# Reading a nanobody interface on a DUF3331 protein, mutation by mutation

The starting design is a nanobody (VHH) modelled against a DUF3331 domain-containing protein from Paraburkholderia. The target sequence may cover just one domain.

Target: MAARAVFNGRVPTIRSIEWQTDTTVLVSWSDATRGSYLDQTWRAGYARVSGVCALSGMSVKRGDVVFRPFHRGTAPPSNALDMILASVLTRYAAGQLVLA

Starting nanobody: QVQLVESGGGLVQAGDSLRLSCAASGRTSGIIEMGWFRQAPGKERERVASIFPALDAPDYADSVKGRFTISRDNAKRTLYLQMNTLKPEDTAVYYCAAVDTSNNTYWGQGTQVTVSS

Structure prediction before any mutation:
């Protein structure tokens, strides 16, 4: 499930995404400027602001279901404001399975 | 493994309403997204509406926004599609689908919806 978002010439590399529960995924990613994480926990929620999906580059609107990095008791990660559209995670995977 | 069974399709006139049901059975605890797809003759299957059950967060194709409503009854493990203001263009076989945490996709058998002018 390696995928890449391309926007404004800047691309974080999503190395892997693994569903942990119906509301959490483990995301491994790297970026030349922001560093990297192995198996970072991301949680589902609603987008609080507009933005861009880190996986697909599609627009995110306030109120969209997104996954965001979760952290507790530590400094925020360098990608704390990143969002991935939940629909991108399920529809792209489902679409690939359906089309194949 | 999850089994999905659609019901509620039929023949209606333009402007009518219809409600589709999708009963889910089996190991439904790992389902992360459910949805309705449709396929008209000679066309590719297209997404109509979807929902993340744990968040009760619906999403709709542009062609049905404002007319269709997706919902779920957790106690009965049933997904619904309320279709209002039906048009002949809505004529299709409607399929229920679900995706689990292992990225397995499950499909129902489909239910025919026919909207006459």
């Amino acid at each position: 499930m390696a995928a890449r978002a391309v926007f404004n010439g800047r691309v974080p590399t999503i190395r892997s995404i693994e569903w942990q529960t119906d509301t959490t995924v483990l995301v491994s990613w790297s970026d030349a400027t922001r560093g990297s994480y192995l198996d970072q926990t991301w949680r589902a929620g609603y987008a609080r602001v507009s933005g861009v999906c880190a996986l697909s580059g599609m627009s995110v609107k306030r109120g969209d279901v997104v996954f965001r990095p979760f952290h507790r008791g530590t400094a925020p990660p360098s990608n704390a404001l990143d969002m991935i559209l939940a629909s991108v995670l399920t529809r792209y995977a489902a679409g690939q399975l359906v089309l194949a | 493994q999850v089994q999905l069974v659609e019901s509620g399709g039929g023949l209606v006139q333009a402007g009518d309403s219809l409600r589709l049901s999708c009963a889910a059975s089996g190991r439904t605890s790992g389902i992360i997204e459910m949805g309705w797809f449709r396929q008209a003759p000679g066309k590719e299957r297209e997404r109509v509406a979807s929902i993340f059950p744990a968040l009760d967060a619906p999403d709709y194709a542009d062609s049905v926004k404002g007319r269709f409503t997706i919902s779920r009854d957790n106690a009965k493990r049933t997904l619904y599609l309320q279709m209002n203001t039906l048009k002949p263009e809505d004529t299709a076989v409607y399929y229920c689908a679900a995706v689990d945490t292992s990225n397995n996709t499950y499909w129902g058998q489909g239910t025919q919806v026919t909207v006459s002018s």

Numbering runs sequentially along each chain and follows no antibody scheme. All structures and changes in binding here come from computation, not experiment.

The nanobody sits across a target helix and the neighbouring strands. Its CDR1 residues Ile32 and Glu33 meet Thr90 on that helix, while its Arg47, Ser50 and Asp59 gather around the target's Arg91. In CDR2, Phe52 lies on the helix and Leu55 reaches the target's strands. In CDR3, Thr101 and Asn103 contact the target's Thr21 and Trp19, respectively.

Each trial mutates the parent sequence, meaning the leading design at that point, and is compared with it.

## Trial 1: Asn103 to Pro

The short version for Asn103 to Pro: likely better binding. This CDR3 residue gives up a hydrogen bond to the target's Trp19 and settles against Ala93 and Ala94 on the helix as the binder shifts. Proline's compact nonpolar ring plausibly suits those methyl groups, and it may also stiffen the loop. Pro103 joins the parent sequence.

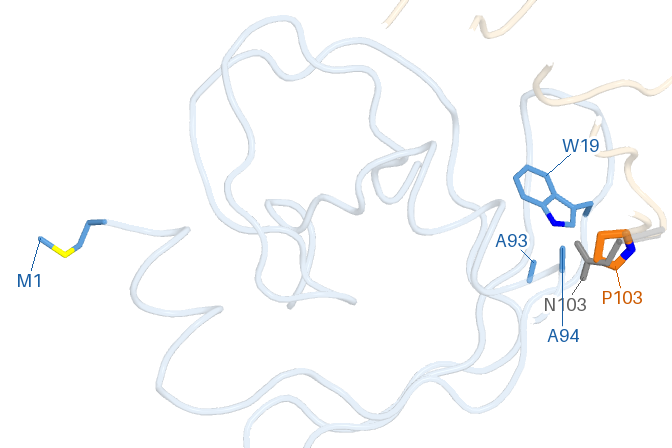
Asn103 to Pro, with the old side chain gray, the new one orange, and target residues Met1, Trp19, Ala93 and Ala94 blue. Throughout, dashed lines are the polar contacts of just the one model drawn; the text counts only contacts that most of the models share.

## Trial 2: Phe52 to Tyr

With Phe52 to Tyr, the predicted association with the target seems to hold. In CDR2, Phe52 touches the target's Val65, Ala86, Ser87 and Thr90. Tyrosine keeps the first two and hydrogen bonds to the Ser87 backbone, but loses Thr90. The binder's Arg47 also reaches Ser87, while its Asp59 nears the like-charged target Asp64. Gains and losses may cancel, and Phe52 stays.

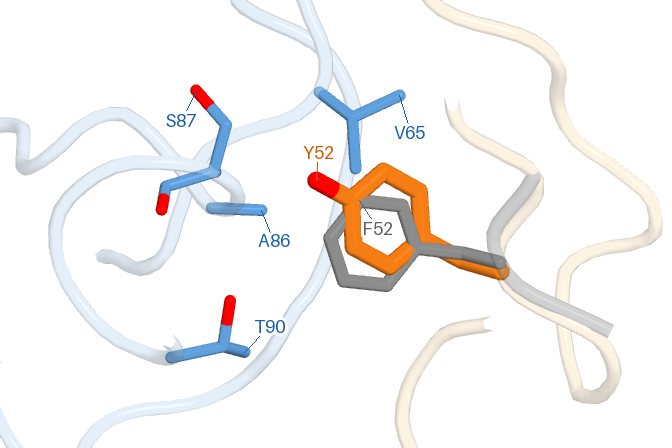
Phe52 to Tyr beside target residues Val65, Ala86, Ser87 and Thr90.

## Trial 3: Leu55 to Phe

Binding after Leu55 to Phe is predicted to be stronger. Leucine at this CDR2 position touches the target's Ala44 and makes a backbone hydrogen bond to Tyr46. Phenylalanine keeps both and spreads over Thr23, Gly45, Tyr46 and Val65.

A broad ring probably covers the small side chains on this strand better. That appears to outweigh two lost contacts, binder Phe52 with target Thr90 and binder Ala57 with target Tyr46. Phe55 is carried forward.

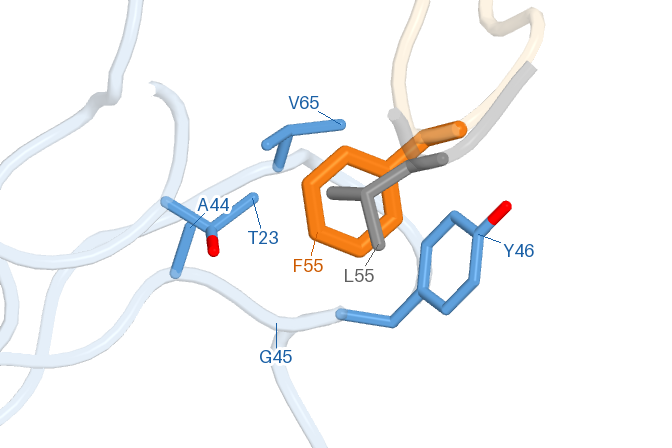
Leu55 to Phe with target residues Thr23, Ala44, Gly45, Tyr46 and Val65.

## Trial 4: Ser50 to Gln

The short version for Ser50 to Gln: likely worse binding. In the parent sequence, this CDR2 serine only grazes the target's Arg91, and glutamine only grazes Ser87. The longer side chain gains no firm contact, but that alone doesn't explain the decline. Ser50 is retained.

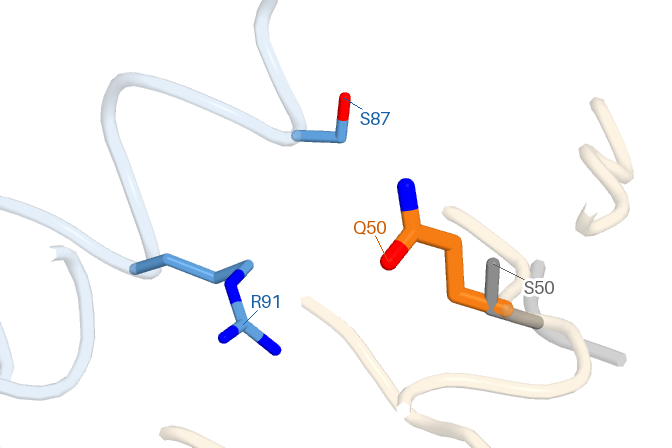
Ser50 to Gln near target residues Ser87 and Arg91.

## Trial 5: Phe55 to Ser

With Phe55 to Ser, the predicted association deteriorates sharply. The ring covers the target from Thr23 across to Tyr46 and Val65, whereas the serine variant cannot be placed reliably at all. A small polar side chain presumably leaves too much of that surface bare. Phe55 stays.

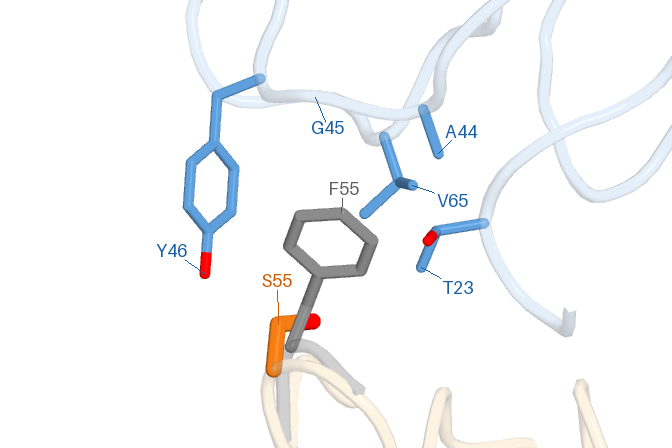
Phe55 to Ser, laid onto the earlier design's pose, with target residues Thr23, Ala44, Gly45, Tyr46 and Val65.

## Trial 6: Pro103 to Gly

Binding after Pro103 to Gly is expected to be much weaker, and no dependable binding arrangement emerges. Glycine removes the ring that rests on the target's Ala93 and Ala94, and it gives the backbone more freedom. Either effect could be responsible. The parent sequence keeps Pro103.

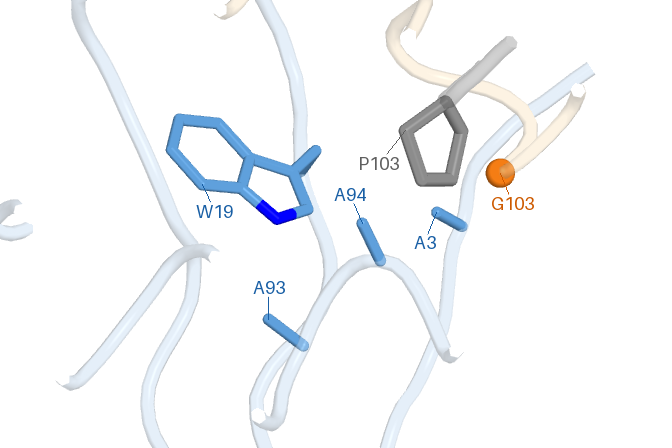
Pro103 to Gly with target residues Ala3, Trp19, Ala93 and Ala94.

## Trial 7: Pro103 to Tyr

The short version for Pro103 to Tyr: likely worse binding. Tyrosine keeps the target's Ala93, loses Ala94, reaches Ala5 and Trp19, and hydrogen bonds to Trp19 and the Leu89 backbone.

The binder shifts, with Arg47 meeting the target's Arg91, Asp59 forming a salt bridge to it, and Ser102 bonding to the target's Met1 backbone. Meanwhile, binder Ile32 leaves target Asp22. The added contacts don't account for the outcome, so proline's shape or rigidity may matter more. Pro103 remains.

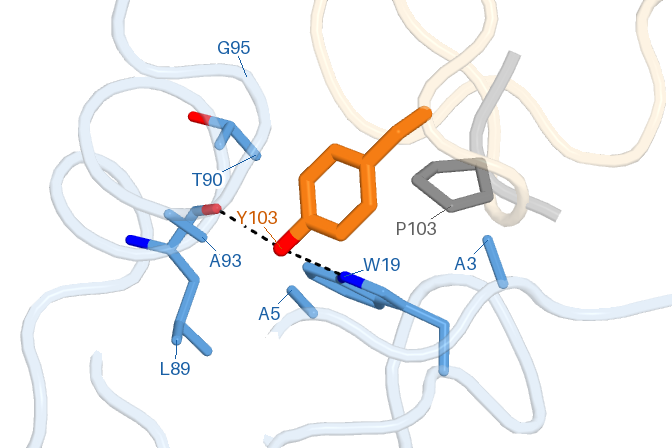
Pro103 to Tyr among target residues including Ala5, Trp19, Leu89 and Ala93.

## Trial 8: Thr101 to Ser

With Thr101 to Ser, the modelled association falls off steeply. This CDR3 threonine lies against the target's Trp19 and Thr21, while the serine variant has no trustworthy placement. Only a methyl group is removed, which suggests that it supplies useful nonpolar contact or helps shape the loop. Thr101 is kept.

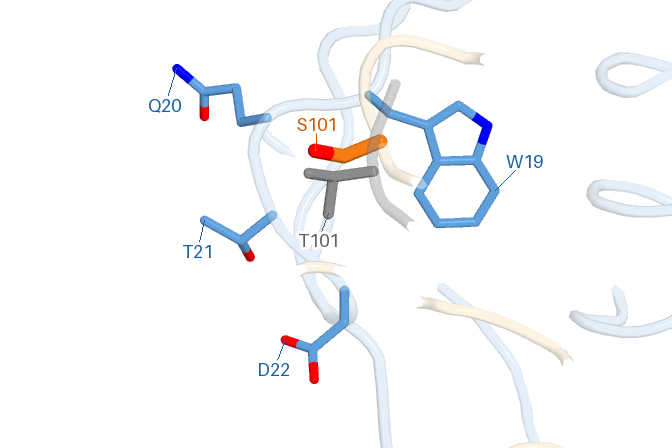
Thr101 to Ser alongside target residues Trp19, Gln20, Thr21 and Asp22.

## Trial 9: Ile32 to Glu

Binding after Ile32 to Glu is predicted to be far weaker. Isoleucine in CDR1 rests against the target's Trp19 and Asp22, and with glutamate the complex becomes too uncertain to read. A carboxylate would probably be a poor partner for the tryptophan and be repelled by the aspartate. Ile32 stays.

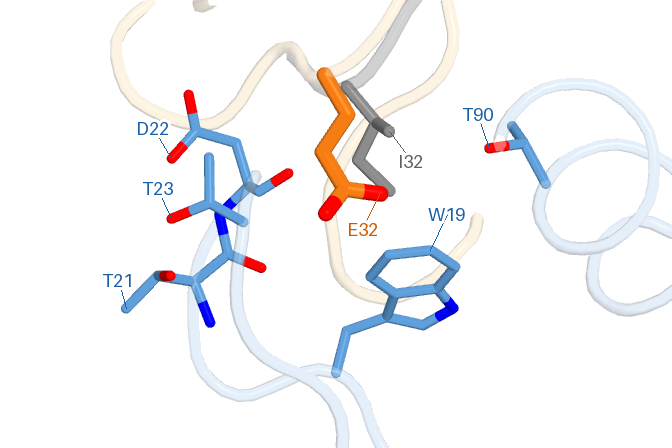
Ile32 to Glu, laid onto the earlier design's pose, with target residues including Trp19, Asp22 and Thr90.

## Trial 10: Glu33 to Thr

The short version for Glu33 to Thr: likely much better binding. In the parent sequence, this CDR1 glutamate forms a salt bridge with the target's Arg91. Threonine gives that up and sits against Thr90.

The binder's Arg47 now contacts Arg91, and Phe52 leaves the target's Ser87 while gaining Ala44 and Phe67. Binder Phe55 loses target Thr23 and its backbone bond to Tyr46. My reading is that a shorter, neutral residue fits the helix more easily and lets Phe52 find a more hydrophobic seat. Thr33 enters the parent sequence.

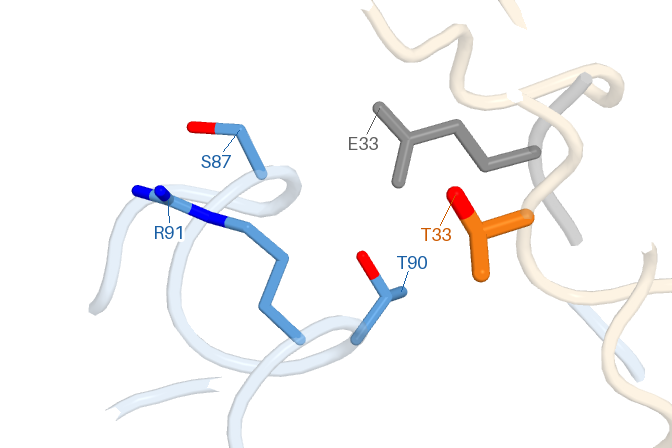
Glu33 to Thr beside target residues Ser87, Thr90 and Arg91.

## Trial 11: Ile31 to Gln

With Ile31 to Gln, the computed association worsens greatly. Both side chains at this CDR1 position merely brush the target's Asp22, so the contacts offer no explanation. Isoleucine might support the loop's shape, but that is a guess. Ile31 is retained.

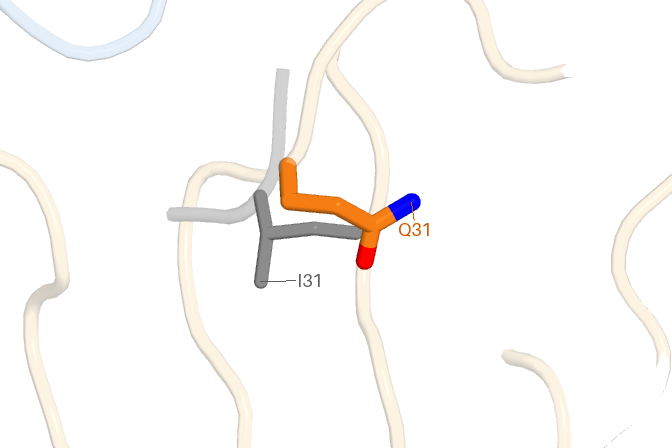
Ile31 to Gln, with no target residue close enough to be drawn.

## Trial 12: Phe52 to Tyr

Binding after Phe52 to Tyr, now alongside Phe55 and Thr33, is predicted to be about the same. Both rings touch the target's Ala44, Val65, Phe67 and Ala86. This time the hydroxyl bonds to the Asp22 backbone, while binder residues 52 and 32 both lose target Thr90. Again the extra hydrogen bond brings no apparent net gain, and Phe52 stays.

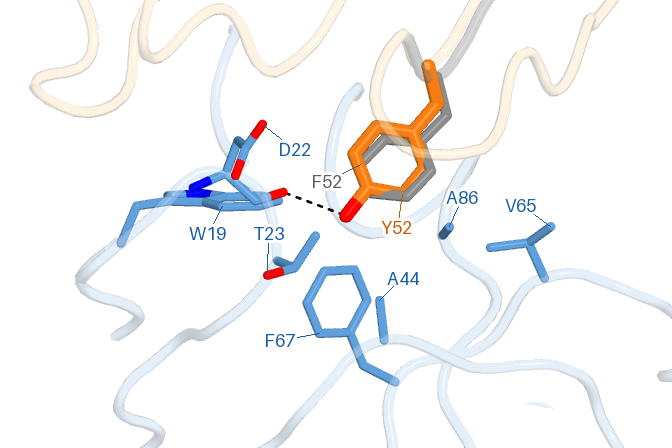
Phe52 to Tyr among target residues including Asp22, Ala44, Val65, Phe67 and Ala86.

## Trial 13: Val99 to Arg

The short version for Val99 to Arg: likely much worse binding. Valine in CDR3 touches the target's Ala94, but the arginine variant finds no convincing position on the target. A long, charged side chain is probably hard to accommodate at this small nonpolar contact. Val99 remains.

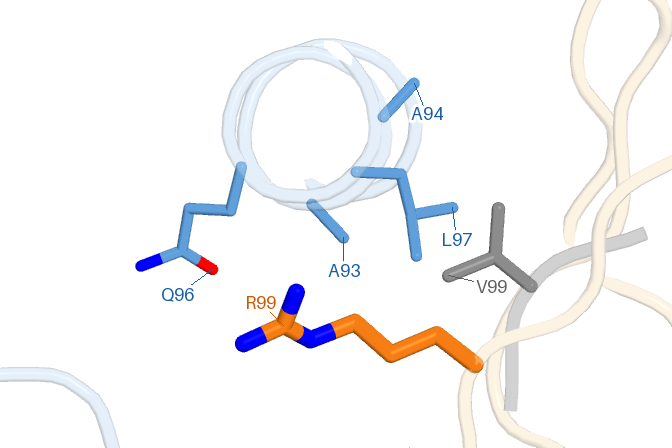
Val99 to Arg near target residues Ala93, Ala94, Gln96 and Leu97.

## Trial 14: Phe52 to Leu

With Phe52 to Leu, the predicted association drops substantially. Leucine holds the target's Val65 and Ala86 but loses Ala44, Phe67 and Thr90. The binder's Phe55 regains target Thr23, while its Ala57 loses Val65. Since tyrosine is tolerated here, an aromatic ring seems necessary to span the space between helix and strands. Phe52 is kept.

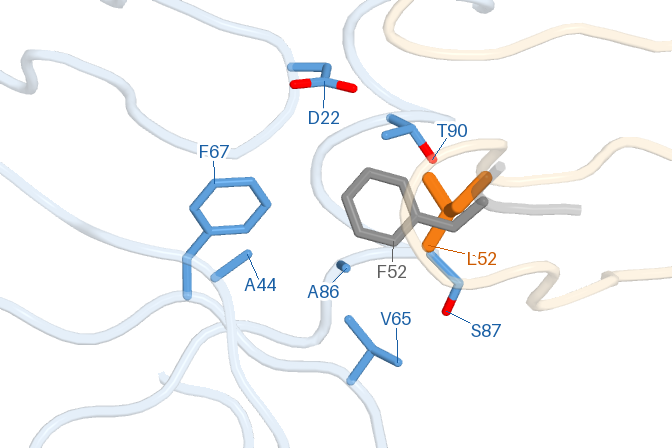
Phe52 to Leu with target residues including Ala44, Val65, Phe67, Ala86 and Thr90.

## Trial 15: Asp59 to Val

Binding after Asp59 to Val is expected to be much weaker. This CDR2 aspartate touches the target's Ser87 and forms a salt bridge with Arg91, whereas valine makes no lasting contact.

The binder shifts: its Ile32, Arg47 and Phe52 lose the target's Thr90, Arg91 and Ala44, respectively, although Phe52 gains Ser87 and Phe55 gains Thr23. The acid may both anchor the binder and offset the repulsion between the two arginines. Asp59 stays.

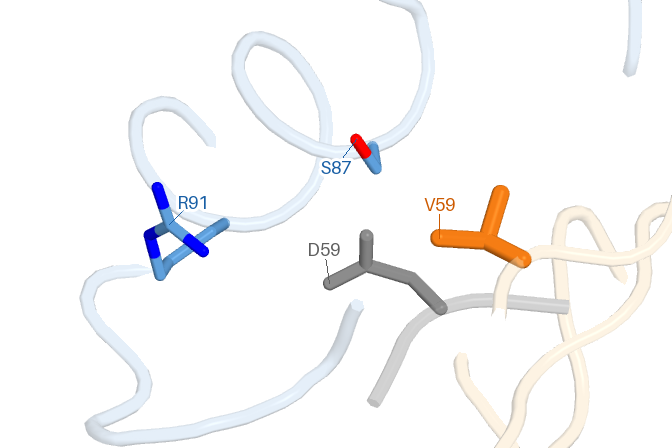
Asp59 to Val beside target residues Ser87 and Arg91.

## Trial 16: Phe55 to Glu

The short version for Phe55 to Glu: likely far worse binding. The ring covers the target's Ala44, Gly45, Tyr46 and Val65, and without it the model settles on no credible complex. That patch offers no positive partner for a carboxylate, so burying one would probably be costly. Phe55 remains.

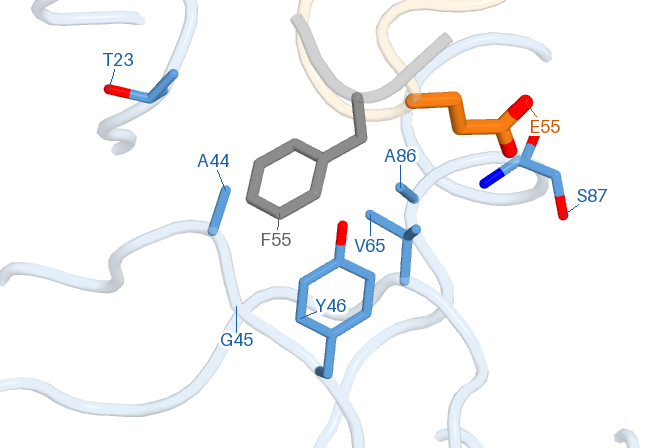
Phe55 to Glu with target residues including Ala44, Gly45, Tyr46 and Val65.

## Trial 17: Asp59 to Arg

With Asp59 to Arg, the modelled association deteriorates severely. Arginine still touches the target's Ser87, but the salt bridge to Arg91 is gone. Binder Phe52 also loses the target's Ala44, Val65 and Phe67, while Phe55 picks up Thr23 and Val99 picks up Thr90. Neutral and positive replacements both fare badly, which points to the negative charge as the useful feature. Asp59 is retained.

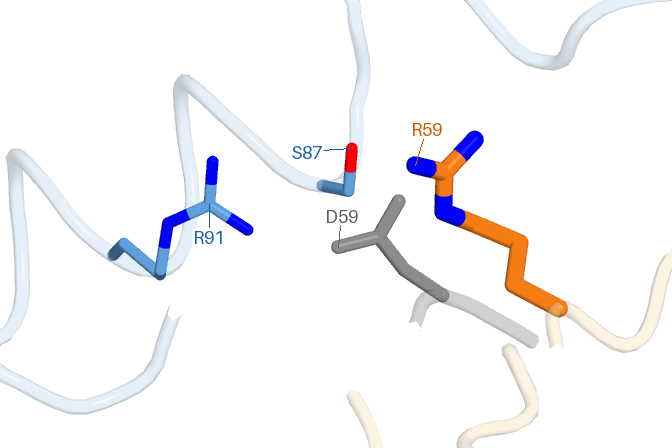
Asp59 to Arg beside target residues Ser87 and Arg91.

## Trial 18: Phe55 to Val

Binding after Phe55 to Val is predicted to be much weaker, with no reliable geometry for the complex. Valine is nonpolar but probably too short to cover the target's Ala44, Gly45, Tyr46 and Val65 as the ring does. Taken with leucine, serine and glutamate, this suggests that the position needs both size and hydrophobicity. Phe55 stays.

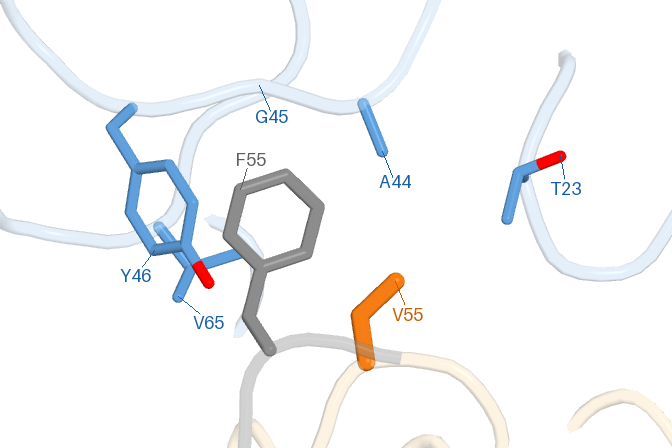
Phe55 to Val with target residues Thr23, Ala44, Gly45, Tyr46 and Val65.

## The resulting design

The best design overall carries Glu33 to Thr, Leu55 to Phe and Asn103 to Pro. It is predicted to bind far better than the start, with a confidently modelled interface.

Final nanobody: QVQLVESGGGLVQAGDSLRLSCAASGRTSGIITMGWFRQAPGKERERVASIFPAFDAPDYADSVKGRFTISRDNAKRTLYLQMNTLKPEDTAVYYCAAVDTSPNTYWGQGTQVTVSS

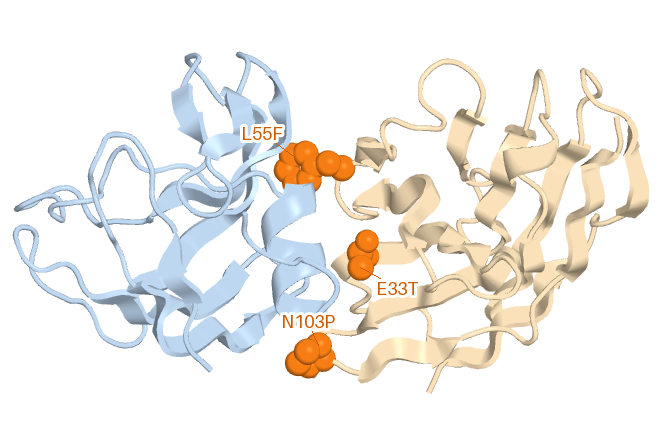
The whole final complex, with the target pale blue, the binder pale orange, and side chains that differ from the start as orange spheres.

## What this target wants from a binder

The predictions favor two aromatic rings in CDR2. Phe or Tyr at binder position 52 spans the target's Ala44, Val65, Phe67 and Ala86, while Phe55 covers Ala44 through Tyr46 and Val65. They also favor an acid at binder position 59 to pair with the target's Arg91, but a short, neutral threonine at 33 against Thr90.

The binder's Ile32 and Thr101 supply nonpolar contact with the target's Trp19, and its Val99 meets Ala94. Pro103 and Ile31 are also preferred, although neither is among the final model's main contacts.

The changes to avoid are smaller side chains at binder positions 52, 55 and 101, an acid at 32 or 55, arginine at 99, glutamine at 31 or 50, glycine or tyrosine at 103, and loss of the negative charge at 59. Across these predictions, well-fitted nonpolar surfaces and one well-placed salt bridge appear to count for more than extra hydrogen bonds.